# Mutations in a nanobody designed against a pantoate--beta-alanine ligase-like protein

A lone arginine stood among aspartates and glutamates at the binding site on the target, a pantoate--beta-alanine ligase-like protein from Mesangiospermae. The binder was a nanobody (VHH). All structures and effects on binding described here were predicted by computation, not measured.

Target sequence, possibly a single domain: MSLPINKSLSIAKFAVQTGQVSCKELINSVMQEISESGGKIDYAEIEDQESLEAVEEIKKPIVFCIAAWFGKVRLIDDIEISV

Starting nanobody: QVQLVESGGGLVQPGGSLRLSCAASGSISRNSSYGWYRQAPGKQRELVAHIRRSGRIYYADSVKGRFTISRDNAKNTVYLQMNSLKPEDTAVYYCNERNRRRYLEDGGPLPGYNSWGQGTQVTVSS

Computed backbone of the complex, before any changes:
Amino acid sequence: MSLPINKSLSIAKFAVQTGQVSCKELINSVMQEISESGGKIDYAEIEDQESLEAVEEIKKPIVFCIAAWFGKVRLIDDIEISV
Amino acid sequence: QVQLVESGGGLVQPGGSLRLSCAASGSISRNSSYGWYRQAPGKQRELVAHIRRSGRIYYADSVKGRFTISRDNAKNTVYLQMNSLKPEDTAVYYCNERNRRRYLEDGGPLPGYNSWGQGTQVTVSS
């Protein structure tokens, strides 16, 4: 059920591992991928893993959480990304 | 708005167990993360464990395998089961709720909020 979200989150994890540090660019990229897959974004957030505060750049471990609607079904998942 | 009250702290010998409870006065929300933090004298507050909005759970390395966080939505309560306690676990333990933030296309994230309880003291001493 959450395969489209998990796939996009895994691609974002790879981007961080290869040098992406901008949360805004990651969020926009994932939102575009999910929209192209037929999803409607409810929210997409990157937060510090411990404080759960929003961050602008990825310098410490983060959690990337996405909720999106596919038709009438709402899916939610997240991924932890270490740096 | 949810108010949080911790209980279950106390004095215990090393190797002992305690179960902390965090009673929420309002409904526990699926759009919130719930967690336990602790603060020892002279130290900064640190994360112990949280249950994220997705339902996934995170533990700090120092407590992994010894502590278990759980929630009971029917009782509006979050728990922290603490086993194999060590003197290093001595601290005031705080319950926390963090509400969801949204990223809007043009307006940026909507403000979230967090609520903290007053804390419960845990002392591990021989």

Numbering runs sequentially along each chain and follows no antibody scheme. Residues belong to the nanobody unless assigned to the target.

That arginine, target R74, lay in the site's strands, along with the acidic D42, E45, E47, D77, D78 and E80. In the starting model, the nanobody's CDR2 and CDR3 reached these strands, while framework residues Y37 and L47 met the target's Q49–E53 loop. Each candidate was made from and compared with the parent sequence, the best design up to that point, and its mutations were kept only if it improved on that parent.

## R98Q+R100G+R101P+R102G

R98Q+R100G+R101P+R102G was predicted to weaken binding greatly. In the parent's CDR3, R98 had formed a salt bridge with target E53, and R100 and R102 with target D42, while R101 only grazed the surface. The candidate could not be placed reliably. Removing so much positive charge opposite an acidic site was a plausible cause, as was a change in loop shape.

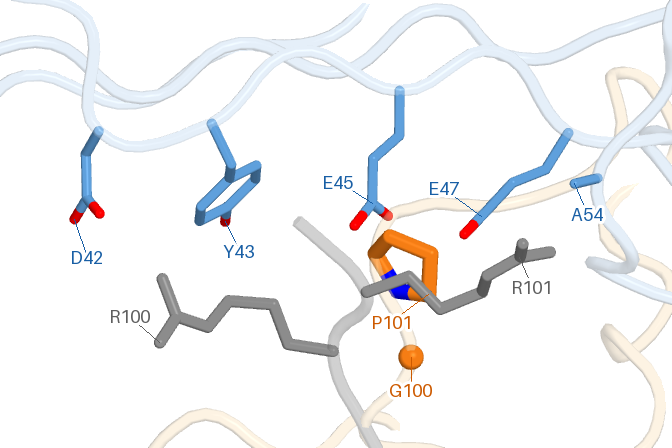
R101P and R100G overlaid on the parent's pose near target D42, Y43 and E45, with old side chains gray, new ones orange and target residues blue. Throughout, dashed lines are the polar contacts of just the one model drawn; the text counts only contacts that most of the models share.

## R53V+R101Y

The R53V+R101Y candidate was predicted to bind worse. R53 in CDR2 had paired with target E45 and E47, which a short, neutral valine could not do. This suggested R53V as the costlier mutation, but the two were not separated and no dependable pose emerged.

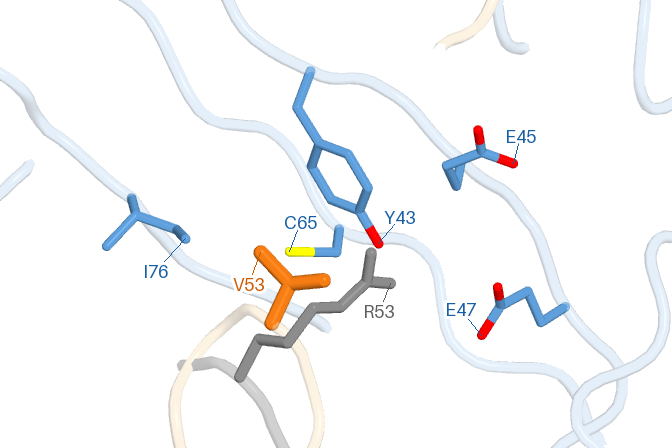
R53V beside target E45, E47, C65 and I76.

## H50Y+Y58T+R101Y+Y103V

H50Y+Y58T+R101Y+Y103V was predicted to destabilize the complex severely. In CDR2, H50 had hydrogen-bonded to the backbone of target Q49, and Y58 had both bonded to and rested against that glutamine. R101 and Y103 had made little or no contact. The new geometry was uncertain, but a larger ring at 50 and a shorter side chain at 58 may have spoiled the fit against the target loop.

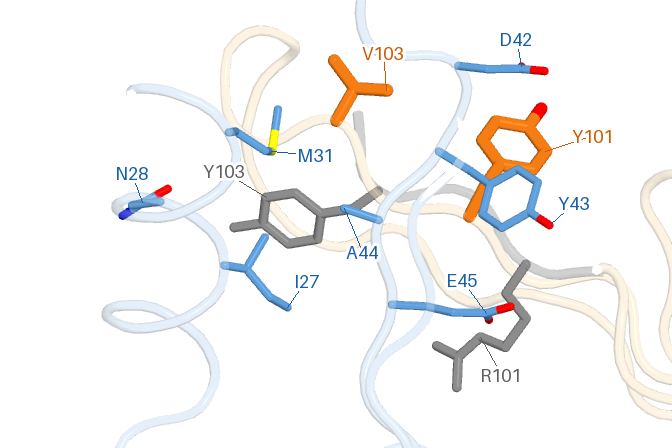
R101Y and Y103V near target M31, D42, Y43 and E45.

## N31Q+R102K

Weaker binding was predicted for N31Q+R102K. N31 in CDR1 had brushed target R74, and R102 had formed a salt bridge with target D42. Both mutations preserved chemical character while altering reach or shape, and without a trustworthy pose the contacts did not explain the loss.

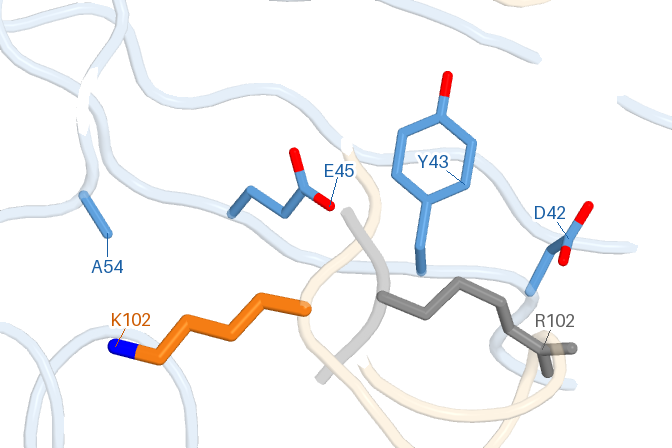
R102K overlaid on the parent's pose near target D42 and Y43.

## S54K+R101W

S54K+R101W was predicted to bind far worse. S54 in CDR2 had lain against target D77 and D78, hydrogen-bonding to the latter. No reliable arrangement was found for the candidate. Although lysine complemented those aspartates in charge, it may have been too long for the position, and the bulky W101 may also have interfered.

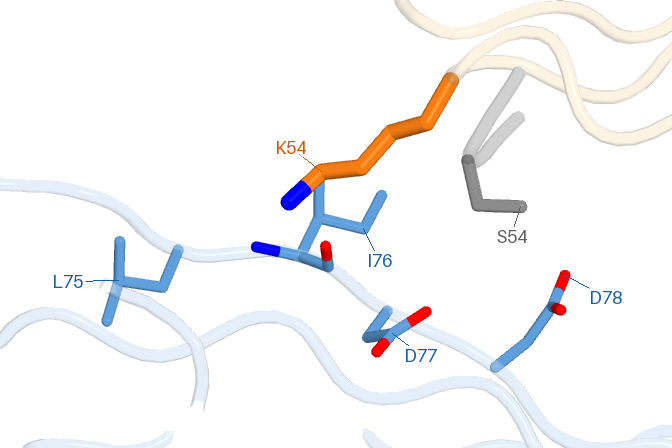
S54K superimposed on the parent's pose beside target I76, D77 and D78.

## N31D+S54T+L104P+P109R

N31D+S54T+L104P+P109R was predicted to strengthen binding, and the candidate became the parent sequence. Where N31 had only skimmed target R74, D31 formed a salt bridge with it and packed against target Y43. T54 kept the hydrogen bond to target D78 and, with an extra methyl group, also reached target I76. Positions 104 and 109 in CDR3 made no lasting contact before or after.

Elsewhere, R53 gained packing against target C65 and I76, and Y103 against target M31. The new charge pair and closer packing were plausible explanations, though this candidate did not isolate any mutation.

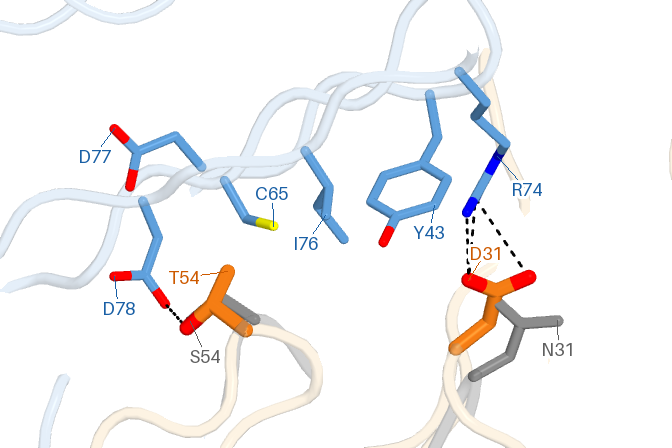
S54T and N31D with target Y43, R74, I76 and D78.

## S33F+R56Y+R98E+R100V

A large loss of binding was predicted for S33F+R56Y+R98E+R100V. In the new parent, R56 in CDR2 had paired with target D77 and D78, and R100 with target E47. R98 had contacted target L52 and E53, and S33 in CDR1 had grazed that leucine. The candidate had no well-defined pose, possibly because losing these arginines and adding a glutamate undid the charge match.

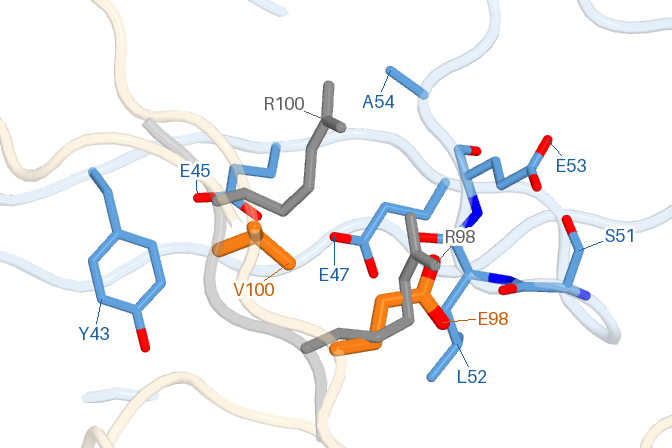
R100V and R98E overlaid on the parent's pose near target E45, E47, L52 and E53.

## D31L+R102L

D31L+R102L was predicted to destabilize the complex. L31 scarcely reached target R74, the former salt-bridge partner of D31, and no longer packed against target Y43. L102 exchanged a salt bridge with target D42 for contact with that tyrosine. The new nonpolar contact apparently did not repay the lost charge pairs.

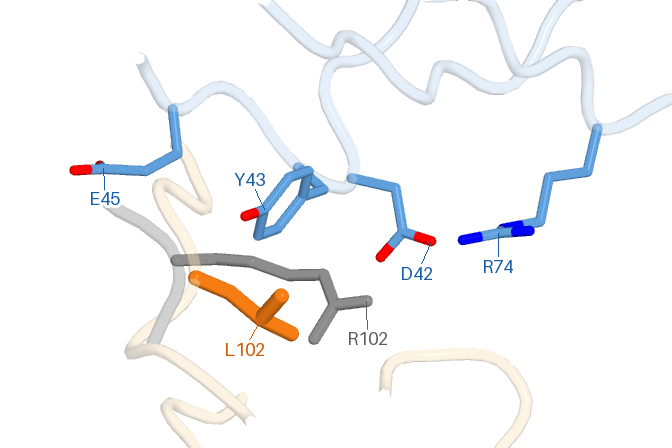
R102L among target D42, Y43 and R74.

## Y58I+D106S

With Y58I+D106S, the nanobody was predicted to bind much worse, and its placement became uncertain. Isoleucine lacked the ring and hydroxyl with which Y58 had engaged target Q49. Because D106 in CDR3 had made no persistent contact, Y58I was the likelier cause.

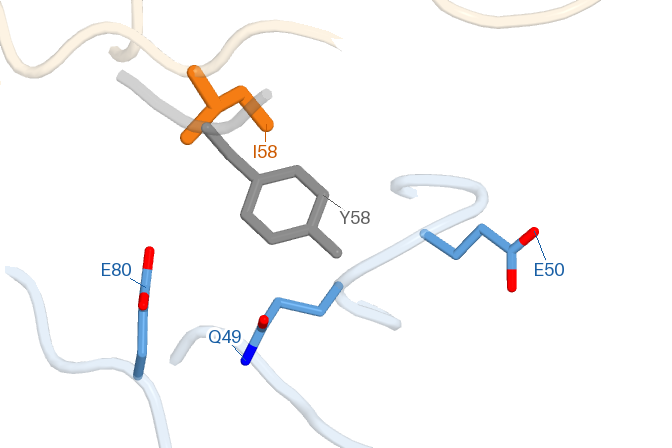
Y58I beside target Q49, E50 and E80.

## D31K+Y58T

D31K+Y58T was predicted to weaken binding sharply. D31 had paired with target R74, which a lysine would be expected to repel, and threonine was probably too short to replace Y58 against target Q49. Neither inference could be checked, as modelling gave no credible pose.

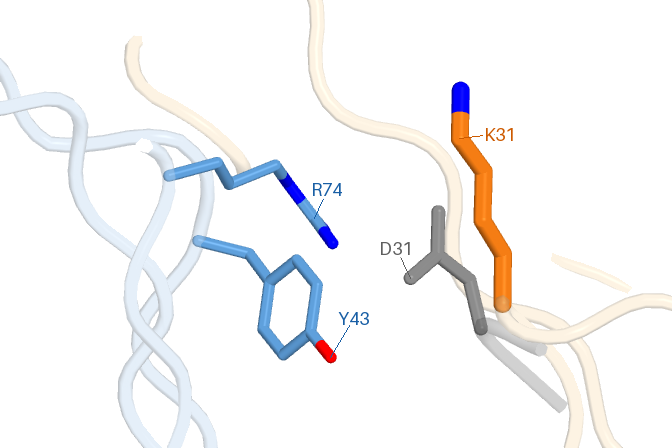
D31K laid over the parent's pose near target Y43 and R74.

## Y58N+D106N

The Y58N+D106N candidate was predicted to bind worse. N58 hydrogen-bonded to target E80 in place of the tyrosine's contacts with target Q49, and position 106 still made no steady contact. R101 gained a salt bridge with target E45, but Y37 lost its bond to the backbone of target E50. The hold on the target loop seemed to matter more than the new interactions.

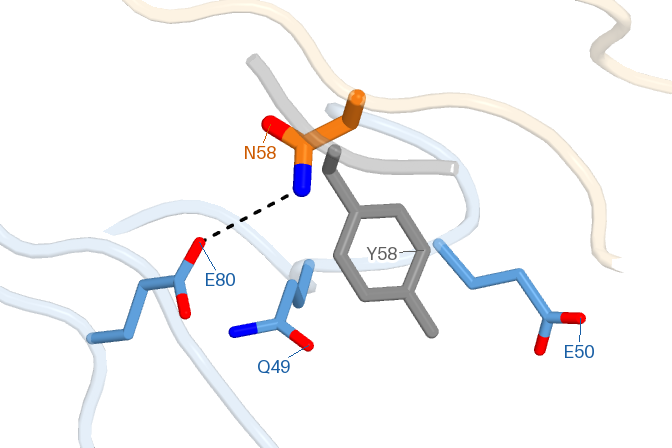
Y58N with target Q49, E50 and E80.

## R101L+L110R

R101L+L110R was predicted to stabilize the complex, and both CDR3 mutations were carried forward. R101 had only brushed target E45, and neither L101 nor either residue at 110 touched the target consistently. Net charge was unchanged, and direct contacts did not account for the gain.

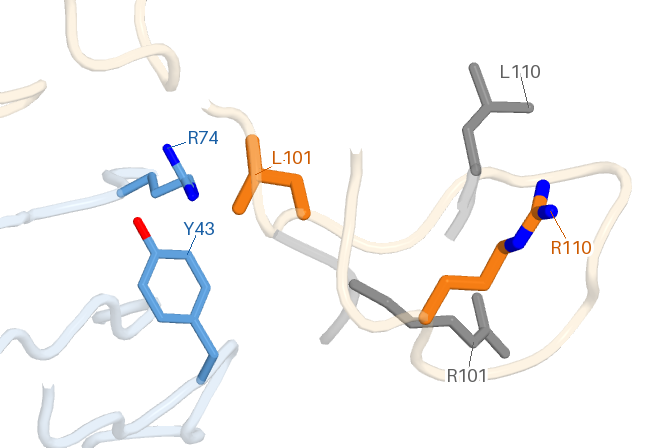
R101L and L110R with target Y43 and R74, the previous nanobody overlaid on the new pose.

## R98K+R102G

R98K+R102G was predicted to bind better and became the next parent sequence. K98 lay against target L52, as R98 had, and retained the positive charge. R102 had by then lost its steady contact with target D42, so glycine cost no salt bridge. New packing of R52 against target L52 and of R100 against target Y43 suggested an indirect benefit, attributable to neither mutation alone.

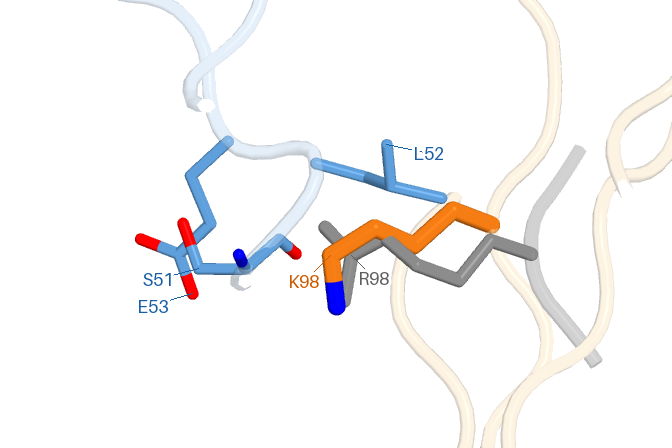
R98K beside target S51, L52 and E53.

## T54S+E105Q

T54S+E105Q was predicted to weaken binding. Serine kept the hydrogen bond to target D78 but lost threonine's packing against target I76 and D78. In CDR1, D31 let go of target Y43, and R30 no longer packed against target R74. These losses apparently outweighed the new contacts of Q105 in CDR3 with target M31 and of K98 with target S51.

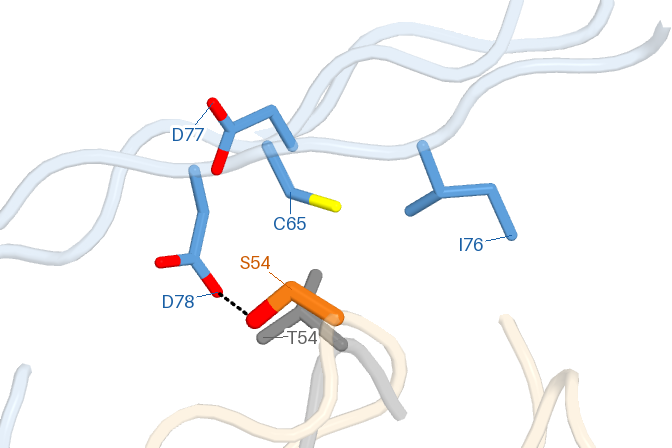
T54S near target I76, D77 and D78.

## R53N+R100W+G102K+Y103M

R53N+R100W+G102K+Y103M was predicted to destabilize the complex greatly. N53 only grazed target I76, forfeiting the arginine's packing and its salt bridges to target E45 and E47. The pose shifted, and hydrogen bonds from D31 to target Y43 and from Y37 to target E50 disappeared.

There were gains as well: W100 hydrogen-bonded to target Y43 and E47, M103 packed against target M31, Y43 and A44, and K102 lightly touched target D42. They seemed unable to replace the anchoring by R53 and the earlier alignment.

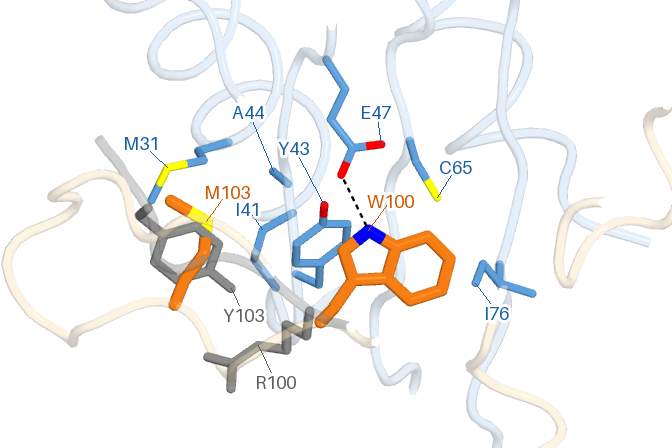
R100W and Y103M among target M31, Y43, A44 and E47.

## K98D+E105D

Far weaker binding was predicted for K98D+E105D. K98 had rested on target L52, whereas E105 had no stable contact. The candidate could not be positioned with confidence. An aspartate at 98 may have been repelled by the acidic loop around target E53, consistent with the earlier candidate carrying R98E.

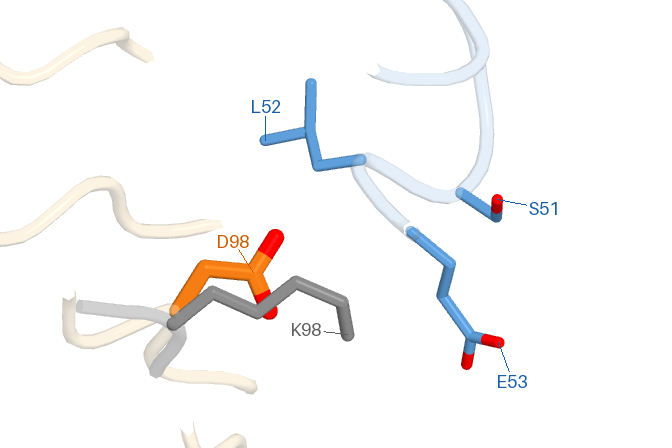
K98D superimposed on the parent's pose beside target S51, L52 and E53.

## T54F+R100S

T54F+R100S was predicted to bind worse. F54 extended its packing to target Y43 and C65 but lost the hydrogen bond to target D78. S100 bonded to target E45, whereas R100 had lain on target Y43. The nanobody shifted, adding Y103 contacts but breaking the bond between Y37 and target E50. Making room for the ring may have displaced the rest of the interface.

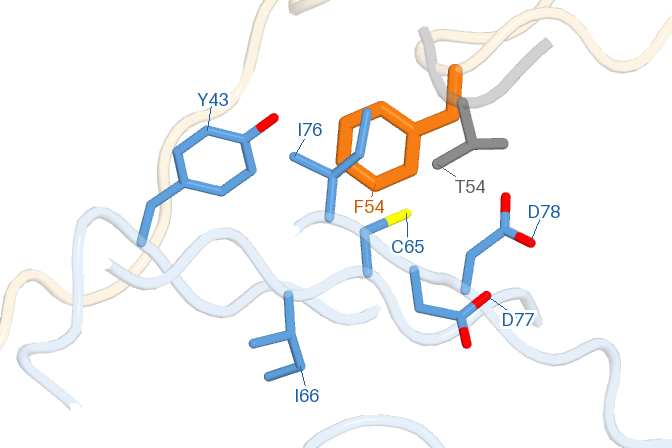
T54F with target Y43, C65, I76 and D78.

## D31Q+L101Y

A less stable complex was predicted for D31Q+L101Y. Neutral Q31 kept neither the salt bridge to target R74 nor the contacts with target Y43, and neighbouring R30 also left that arginine. Y101 merely skimmed target Y43, while Y103 gained contact with target I27. Loss of the carboxylate was the simplest interpretation, in line with the candidates carrying D31L and D31K.

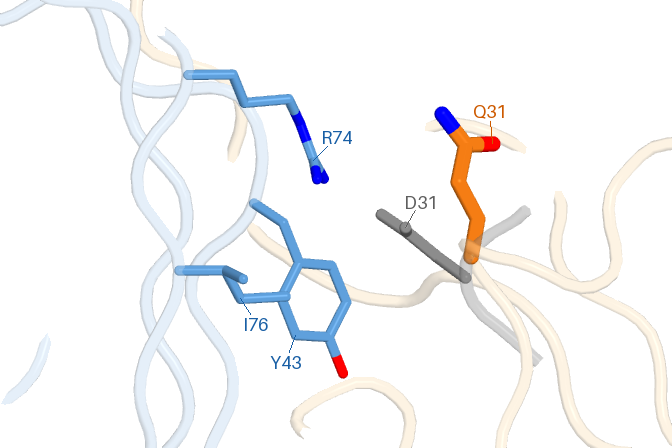
D31Q near target Y43, R74 and I76.

## The final design

The best design was the candidate that introduced R98K+R102G. In all it carried N31D+S54T+R98K+R101L+R102G+L104P+P109R+L110R, and it was predicted to bind far better than the starting nanobody. Confidence in its modelled interface was moderate.

Final sequence: QVQLVESGGGLVQPGGSLRLSCAASGSISRDSSYGWYRQAPGKQRELVAHIRRTGRIYYADSVKGRFTISRDNAKNTVYLQMNSLKPEDTAVYYCNEKNRLGYPEDGGRRPGYNSWGQGTQVTVSS

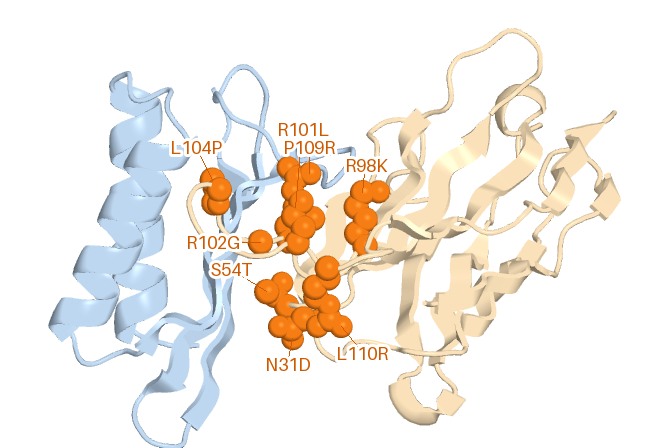
The whole final complex, with the target pale blue, the nanobody pale orange and side chains that differ from the start as orange spheres.

## What the predictions favored

The predictions favored a basic CDR2 against the acidic strands, with R52 paired to target D78 and E80, R53 to target E45 and E47, and R56 to target D77 and D78. Position 54 was best served by threonine, a small side chain able both to hydrogen-bond to target D78 and to pack against target I76. Opposite target R74 the charge preference reversed, favoring aspartate at 31.

The target's Q49–E53 loop was held by Y37, L47, H50, the ring and hydroxyl of Y58, and a long basic side chain at 98. R100 and Y103 covered target Y43. Positions 101 and 102 did not need arginine in the final context.

Because mutations always came in groups, these preferences remained inferences. The predictions argued against replacing R53, shortening Y58, putting an acid at 98, placing a long or bulky residue at 54, or making position 31 neutral or basic. They also disfavored new contacts gained at the expense of the framework's hydrogen bond to the target loop.